# Fitting antibody loops to the strands of IraM

The anti-adapter protein IraM from Siccibacter posed a problem of mixed chemistry. At this site, aromatic and aliphatic side chains lay among lysines, aspartates and a serine-bearing loop. Covering nonpolar surface is generally favorable, but polar groups stripped of their water need new partners.

Target sequence: MHWDITEMLASPTTGTAFALAVSPKGFKVILWYKGSYFLRPDNNIFTSSIGLLVNNQPRDIDVIHLFPYSAAFWQTTKAGAQCPGNEQPHLEQCSRSSACQFDLCPYGIEK

Starting antibody Fv: VH: QVQLVQSGAEVKKPGASVKVSCKAFGYTFTTFAIHWVRQAPGQGLEWVGWIRPKTGDTNYAQKFQGRVTMTRDTSISTAYMELSRLRSDDTAVYYCARGVFLDGDLDIWGQGTMVTVSS VL: DIQMTQSPSSVSASVGDRVTIACRASESIQFFVNWYQQRPGKAPQLLIYAADDLESGVPSRFSGSGSGTDFTLTINSLQPEDFATYYCQQYLGMKLTFGGGTKLEIK

Structure prediction before any mutation:
């Protein structure tokens, strides 16, 4: 089964990320994951014989959990994460004052 | 061809342990979860747990927590399930199965390993 | 844990009959349901995934339906090879639970 990614969130306190994935049937799930690759809107993901593919390429993604979509859960996670990129993904410079567990920003924003 | 091949039948006494092996062929072993599912004679399927071969992470059904240990050796593409403190109601066929990572589909199954626990 | 209640536990039918098997989850599992066929003495085989998608090579006489808590497997025009036991399975939250099974016997 393939899934289309429509939204992303970063959790700088844990170094983990969330993606909103839509199935071919239009149902929504939340992927909680870690790894060196960060899922983005318009990514397509698929499990193959050589691993989890993102736009037909294997990527370093470890899925921690799969949740049914809840708008309340999504908004609570977004607010609690306190990552400037979650609100403003195109910032040139990150405004977070606390330590961030990401070596490279999931949004590509300069620290 | 994609397949899972299990170790042979085991006969054990109550209180012993058993370790069943599951060797993967024809795919990249580290990219799929390996699930263990058992079936007592004349009974239904019962999920025991899974292991993620890439990381060694495990997830066990509550019923087996504290008695089951799942491991793997990625160098020989082999998963293991060890069940300790055996009792007669652990008599079952034990299957390994490949889980499709995001969908939880068990698309490839081993042939099964009969474990008999008798006094 | 999410419980899967499968009914009936057995059914007798004739070749050519239509058979429907039900599965109910203890809480909403959206479409995260698979169905398996197990012939006597064999390992189970995946028939249907994601509630209603046929696995490759599965005959079109098999169909799945449902979402939320109530799911069905339907076999149209039963064939001799379809006499087997059928299991539903949920996978929400990356823990699996099987239904109790439905044994389909020749009348």
């Amino acid at each position: 089964m393939h899934w289309d990614i429509t939204e992303m969130l970063a959790s700088p306190t844990t170094g983990t990320a969330f993606a909103l994935a839509v199935s071919p049937k239009g149902f929504k799930v939340i992927l909680w994951y870690k790894g060196s690759y960060f899922l983005r809107p318009d990514n397509n993901i698929f499990t193959s014989s050589i691993g989890l593919l993102v736009n037909n390429q294997p990527r370093d993604i470890d899925v921690i959990h799969l949740f049914p979509y809840s708008a309340a859960f999504w908004q609570t996670t977004k607010a609690g994460a306190q990552c400037p990129g979650n609100e403003q993904p195109h910032l040139e410079q990150c405004s977070r004052s606390s330590a961030c567990q990401f070596d490279l920003c999931p949004y590509g924003i300069e620290k | 061809q994609v397949q899972l091949v299990q170790s042979g039948a085991e006969v054990k006494k109550p209180g012993a342990s058993v370790k069943v092996s599951c060797k993967a062929f024809g795919y990249t072993f580290t990219t799929f979860a390996i699930h263990w599912v058992r079936q007592a004679p004349g009974q239904g399927l019962e999920w025991v747990g899974w292991i993620r071969p890439k990381t060694g992470d495990t997830n066990y059904a509550q019923k087996f927590q504290g008695r089951v240990t799942m491991t793997r050796d990625t160098s020989i593409s082999t998963a293991y399930m060890e069940l300790s403190r055996l009792r007669s109601d652990d008599t079952a066929v034990y299957y390994c199965a490949r889980g499709v990572f995001l969908d939880g589909d068990l698309d490839i199954w081993g042939q099964g390993t009969m474990v008999t626990v008798s006094s | 844990d999410i419980q899967m209640t499968q009914s009936p536990s057995s059914v007798s039918a004739s070749v050519g009959d239509r058979v429907t098997i039900a599965c109910r989850a203890s809480e909403s599992i959206q479409f995260f349901v698979n169905w398996y066929q197990q012939r006597p003495g064999k390992a189970p085989q995946l028939l249907i995934y994601a509630a209603d998608d046929l696995e490759s090579g599965v005959p079109s006489r098999f169909s799945g339906s449902g979402s939320g808590t109530d799911f069905t497997l339907t076999i149209n025009s039963l064939q001799p090879e379809d006499f087997a036991t059928y299991y539903c399975q949920q996978y929400l939250g990356m823990k699996l639970t099987f239904g109790g099974g439905t044994k389909l016997e020749i009348k």

All structures and binding outcomes here were computed, and none was tested by experiment. A script chose the mutations and applied them to the best design so far, called the parent sequence. Antibody residues are labeled heavy or light and numbered sequentially along each chain.

## Proline in place of heavy Phe101

Against the starting sequence, this mutation likely won on binding and was carried forward. In the third heavy loop, phenylalanine had rested on target Val63, whereas proline met Gly51 and Leu52. Its neighbors gained contacts too, including a hydrogen bond from heavy Asp103 to target Thr47. Proline restricts the backbone, which may have favored a better-fitting loop.

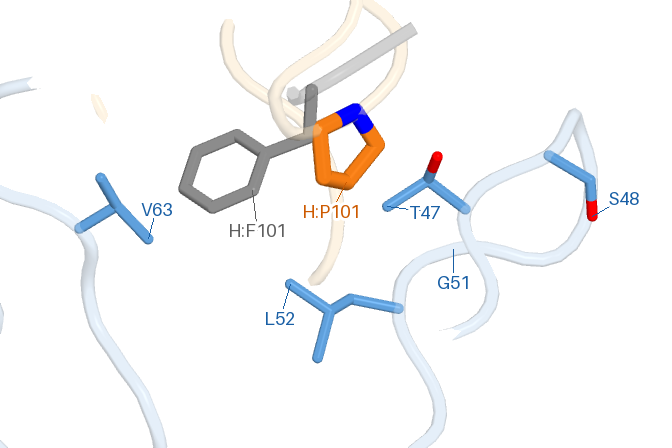
Proline (orange) in place of heavy Phe101 (gray), with target Gly51, Leu52 and Val63 (blue). In every panel, a dashed line is a polar contact in that particular model; some don't hold up in repeat predictions, and the text doesn't count them.

## Tyrosine in place of heavy Phe32, serine of heavy Asp103, leucine of light Gly93

With these mutations, the complex was predicted to form far less readily. Heavy Phe32 had covered target Ser49 through Gly51, while heavy Asp103 and light Gly93 had hydrogen-bonded to target Thr47 and His65, respectively. The variant could not be placed reliably, leaving the cause unresolved.

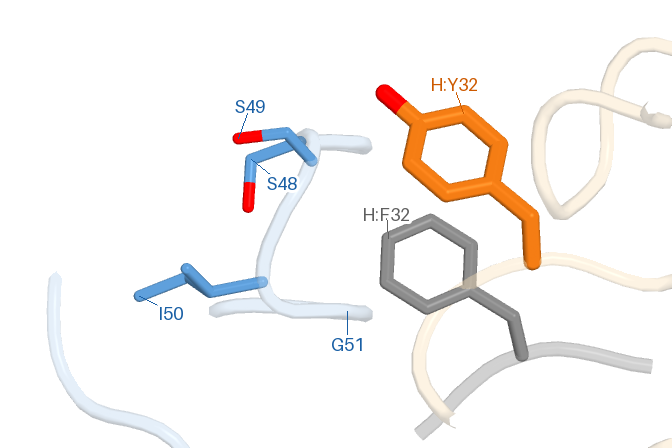
Tyrosine in place of heavy Phe32, beside target Ser49, Ile50 and Gly51.

## Valine in place of heavy Lys54 and light Gln30, leucine of heavy Arg98

These mutations greatly loosened predicted binding. The lysine had paired with target Asp60 and Asp62, and the arginine and glutamine had hydrogen-bonded to target backbone. No trustworthy structure emerged, but hydrocarbon side chains cannot supply such bonds.

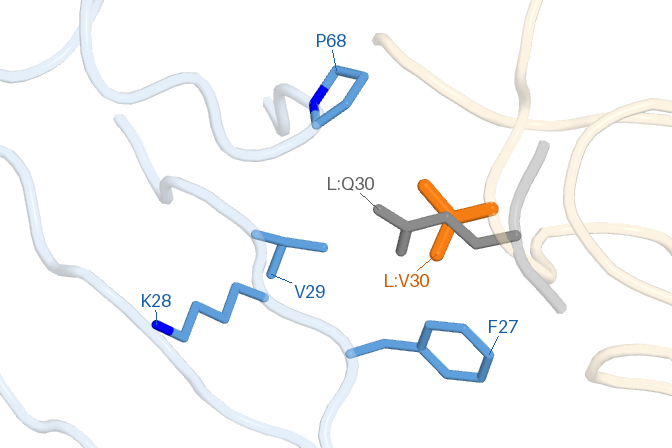
Valine in place of light Gln30, near target Phe27 and Lys28.

## Proline in place of heavy Val100

This mutation likely lost to the parent sequence on binding. Valine had leaned on target Ser48, but proline only grazed Thr47, and heavy Pro101 left target Gly51 and Leu52. Consecutive prolines perhaps constrained the loop too much.

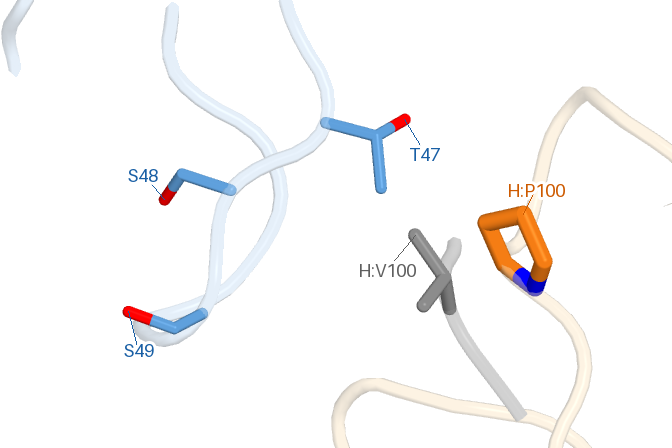
Proline in place of heavy Val100, with target Thr47 and Ser48.

## Leucine in place of heavy Val100, tyrosine of heavy Pro101 and light Asp53

Upon these mutations, the modeled complex formed far less readily. They removed the proline lying against target Gly51 and Leu52, the valine on Ser48 and a salt bridge to Lys25. Crowding or lost charge pairing could have contributed, but the new arrangement was too uncertain to tell.

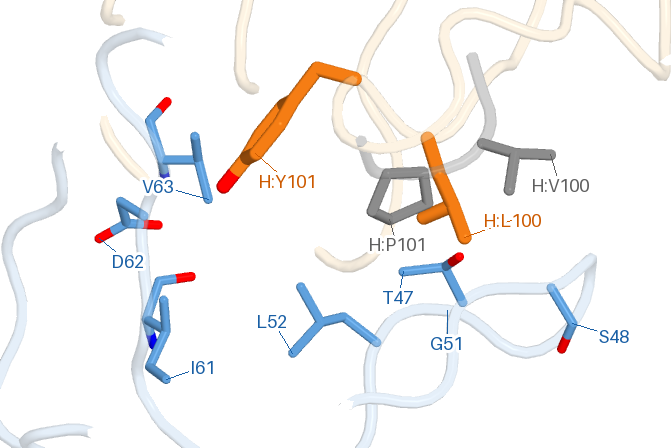
Tyrosine and leucine in place of heavy Pro101 and Val100, overlaid on the earlier pose near target Ser48, Gly51 and Leu52.

## Alanine in place of heavy Asp57, isoleucine of heavy Leu102

Engineered into the parent sequence, this pair weakened predicted binding. Alanine gave up a salt bridge to target Lys34, although heavy Arg52 gained one to target Asp62. Isoleucine kept most of leucine's partners, trading target Ile45 for Leu31. Either the missing charge or isoleucine's branching near the backbone may have been costly.

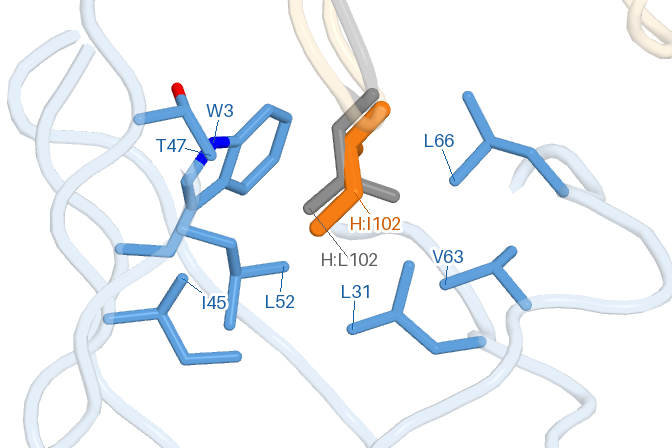
Isoleucine in place of heavy Leu102, among target Trp3, Leu31, Ile45 and Val63.

## Leucine in place of heavy Arg98

Alone, this mutation likely lost on binding by a wide margin. Arginine had hydrogen-bonded to the backbone of target Ser49, and without it no dependable complex was modeled. Lying at the base of the third heavy loop, it may also have supported that loop's shape. Its removal could account for the earlier loss involving this mutation.

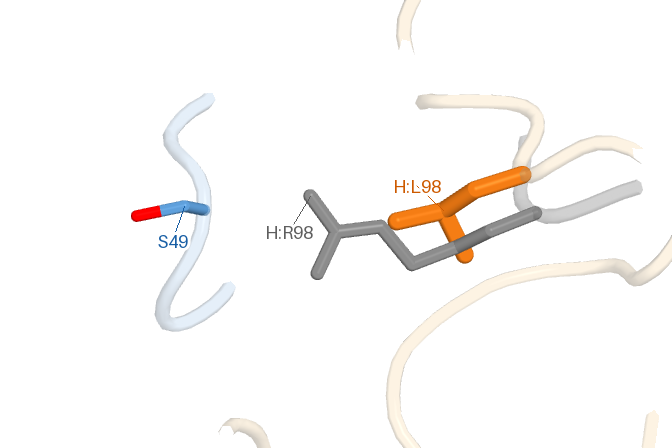
Leucine in place of heavy Arg98, with target Ser49.

## Tyrosine in place of heavy Val100, valine of light Gln30

With this pair, the complex was expected to form less readily. Tyrosine still met target Ser48 and valine still met Phe27, but glutamine's bond to the target Lys28 backbone disappeared. Heavy Phe32 also lost target Ile50 and Gly51, possibly because the bulky tyrosine displaced its surroundings.

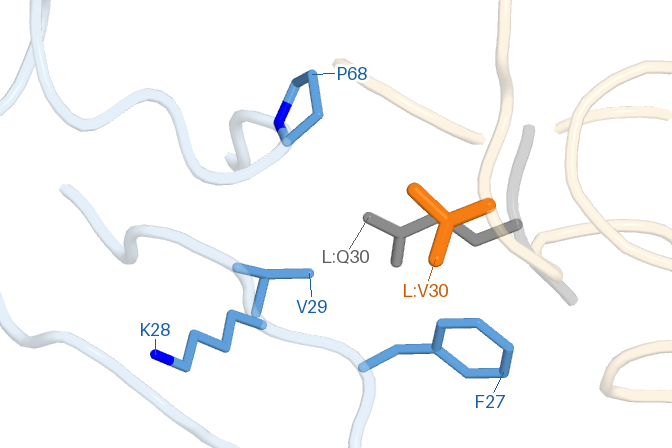
Valine in place of light Gln30, beside target Phe27, Lys28 and Pro68.

## Histidine in place of light Phe31, serine of light Asp53, tyrosine of light Gly93

These mutations loosened computed binding. Histidine hydrogen-bonded to target Ser23 but lost phenylalanine's contact with Met1. Serine forfeited the salt bridge to target Lys25, and tyrosine touched Pro68 while glycine's backbone bond to His65 vanished. The new contacts apparently did not repay the losses.

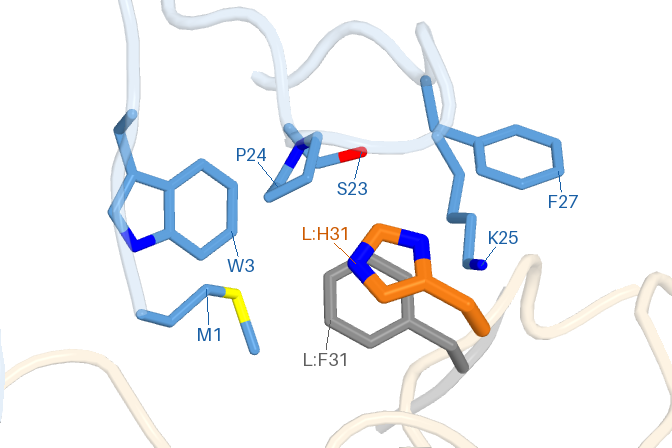
Histidine in place of light Phe31, near target Met1, Ser23 and Phe27.

## Lysine in place of heavy Arg52, leucine of light Gln30

This pair likely won on binding, and both mutations entered the parent sequence. Lysine kept arginine's hydrogen bond to the target Val63 backbone and added a salt bridge to Asp62, although heavy Asp57 now lay near that same negative charge. Leucine gave up the bond to target Lys28 but spanned Phe27 and Pro68, where the shorter valine had reached only Phe27. Either mutation could have supplied the gain.

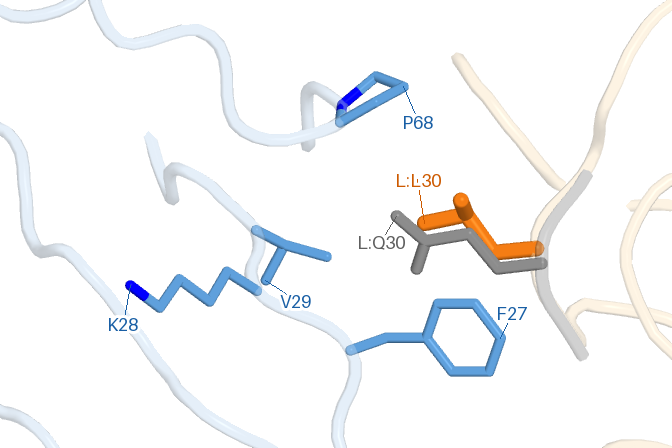
Leucine in place of light Gln30, with target Phe27 and Pro68.

## Leucine in place of heavy Val100, isoleucine of heavy Leu102, serine of heavy Asp103

Together, these mutations sharply weakened predicted binding. Heavy position 100 shifted from target Ser48 to Thr47, and heavy position 102 from target Thr47 and Val63 to Trp3, Ile45 and Leu52. Serine kept neither of aspartate's partners, target Met1 and Thr47. The loop seemingly settled into a poorer fit.

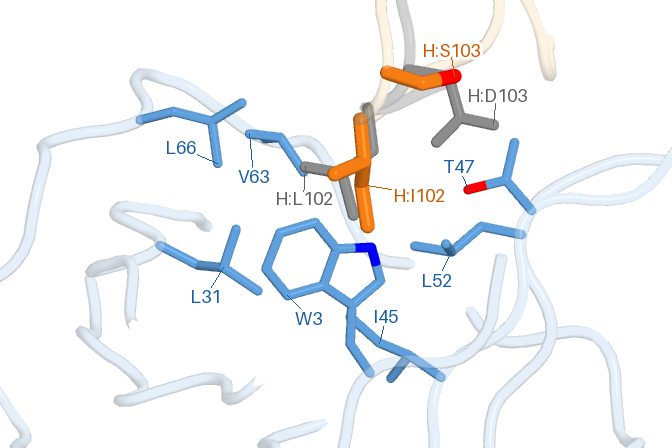
Isoleucine and serine in place of heavy Leu102 and Asp103, near target Trp3, Thr47 and Val63.

## Leucine in place of heavy Phe32 and light Met94, serine of heavy Asp103

Upon these mutations, the modeled complex formed more readily, and all three were kept. Light Leu94 retained methionine's contact with target His65 and added Val63. Heavy Leu32 held only target Ser49, releasing Ile50 and Gly51. Serine lost the hydrogen bond to target Thr47, which heavy Pro101 now touched. Better nonpolar fit may have outweighed the losses, though no single mutation could be credited.

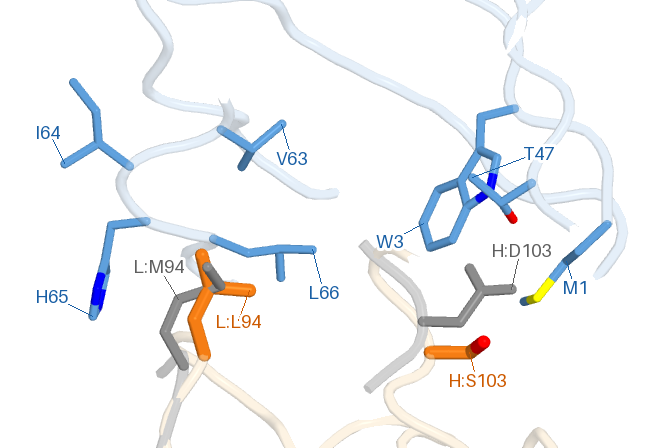
Leucine in place of light Met94 and serine in place of heavy Asp103, with target Thr47, Val63 and His65.

## Isoleucine in place of heavy Leu102, glutamate of light Phe31

Against the new parent sequence, this pair likely lost on binding. Isoleucine let go of target Val63. Glutamate lost phenylalanine's contact with target Trp3 and bonded to Ser23 and Lys25, but light Asp53 lost its own bridge to that lysine. Packing thus seemed to have been sacrificed for a mere exchange of charge partners.

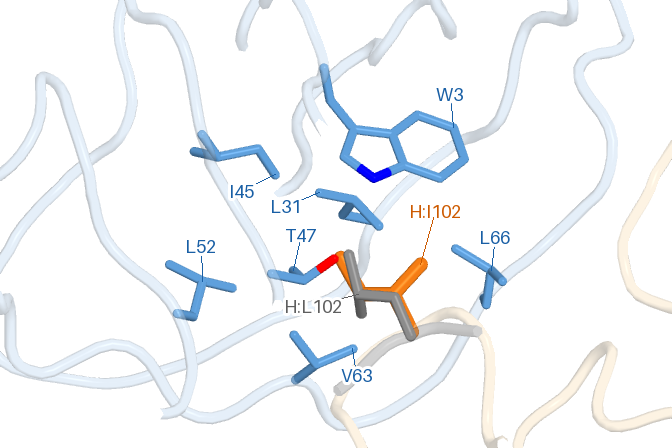
Isoleucine in place of heavy Leu102, among target Trp3, Leu31, Val63 and Leu66.

## Lysine in place of heavy Arg98, glutamine of light Phe31

These mutations greatly loosened expected binding. Lysine hydrogen-bonded to the backbone of target Ser49, which arginine by then only brushed. Glutamine bonded to target Ser23 but abandoned Met1, Trp3 and Lys25, and heavy Leu102 also lost target Trp3. The added hydrogen bonds probably could not offset the lost packing.

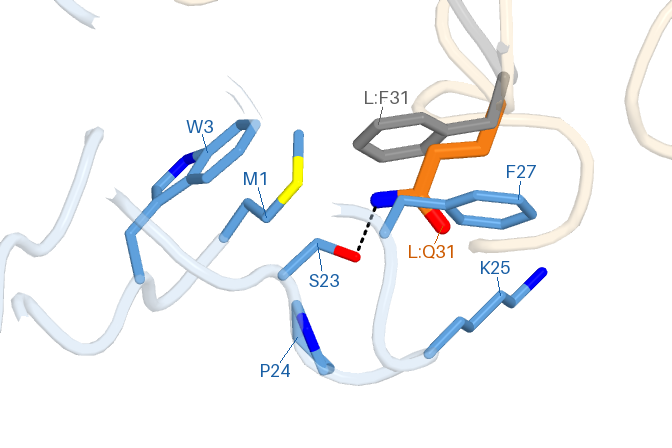
Glutamine in place of light Phe31, near target Trp3, Ser23 and Phe27.

## Asparagine in place of heavy Thr31, glutamate of light Phe31

With this pair, the complex was predicted to form much less readily. Asparagine bonded to the backbone of target Ile50, which threonine had scarcely reached. Glutamate again engaged target Ser23 and Lys25, but lacked the ring's contacts with Met1 and Trp3. Heavy Leu102 lost target Trp3 too, again suggesting that covering this tryptophan mattered.

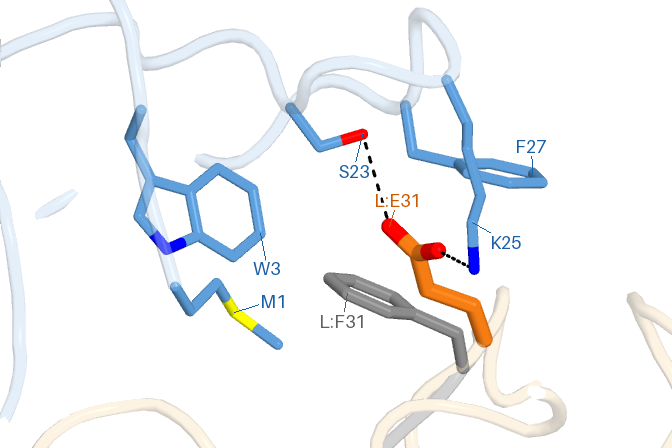
Glutamate in place of light Phe31, beside target Trp3, Ser23 and Lys25.

## Asparagine in place of heavy Pro101

This mutation likely lost heavily on binding. Proline had nestled against target Thr47, Gly51 and Leu52, whereas asparagine only hydrogen-bonded to Thr47. Heavy Val100 lost target Ser48, and heavy Leu102 lost target Trp3 and Leu31, supporting the idea that proline positioned its neighbors.

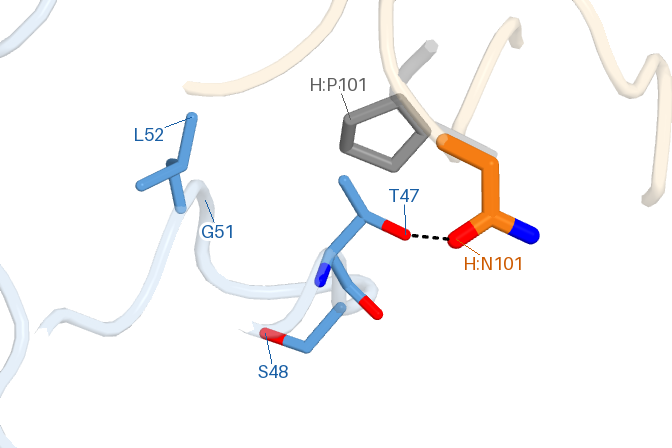
Asparagine in place of heavy Pro101, with target Thr47, Gly51 and Leu52.

## What the predictions favored

The best design carried heavy Leu32, Lys52, Pro101 and Ser103 with light Leu30 and Leu94. It was predicted to bind far better than the starting antibody, with moderate confidence in its modeled interface.

Final sequence: VH: QVQLVQSGAEVKKPGASVKVSCKAFGYTFTTLAIHWVRQAPGQGLEWVGWIKPKTGDTNYAQKFQGRVTMTRDTSISTAYMELSRLRSDDTAVYYCARGVPLSGDLDIWGQGTMVTVSS VL: DIQMTQSPSSVSASVGDRVTIACRASESILFFVNWYQQRPGKAPQLLIYAADDLESGVPSRFSGSGSGTDFTLTINSLQPEDFATYYCQQYLGLKLTFGGGTKLEIK

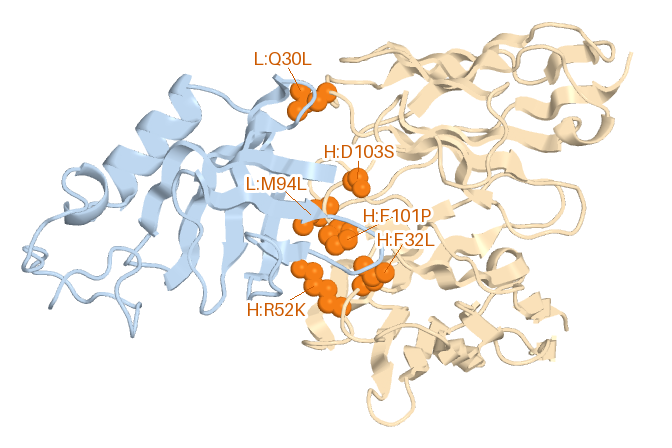
The final complex, with the target pale blue, the antibody pale orange and the mutated side chains as orange spheres.

The predictions favored a closely fitted nonpolar center. Proline at heavy 101 had the clearest support, outperforming phenylalanine and asparagine in single mutations. Heavy Val100 met the target's serine-bearing loop, while heavy Leu102 and light Phe31 and Phe32 gathered around target Trp3. Leucines at light 30 and 94 extended the packing to target Pro68 and Val63, although neither was tried alone.

Around that center, the favored design paired charges: heavy Lys52 with target Asp62, heavy Asp57 with target Lys34, and light Asp52 and Asp53 with target Lys25.

The predictions argued against leucine in place of heavy Arg98 and a second proline at heavy 100. Larger residues at heavy 100, isoleucine at heavy 102 and polar residues at light 31 also fared poorly, though always alongside other mutations. Designs that gained hydrogen bonds while giving up packing on target Trp3 were consistently disfavored.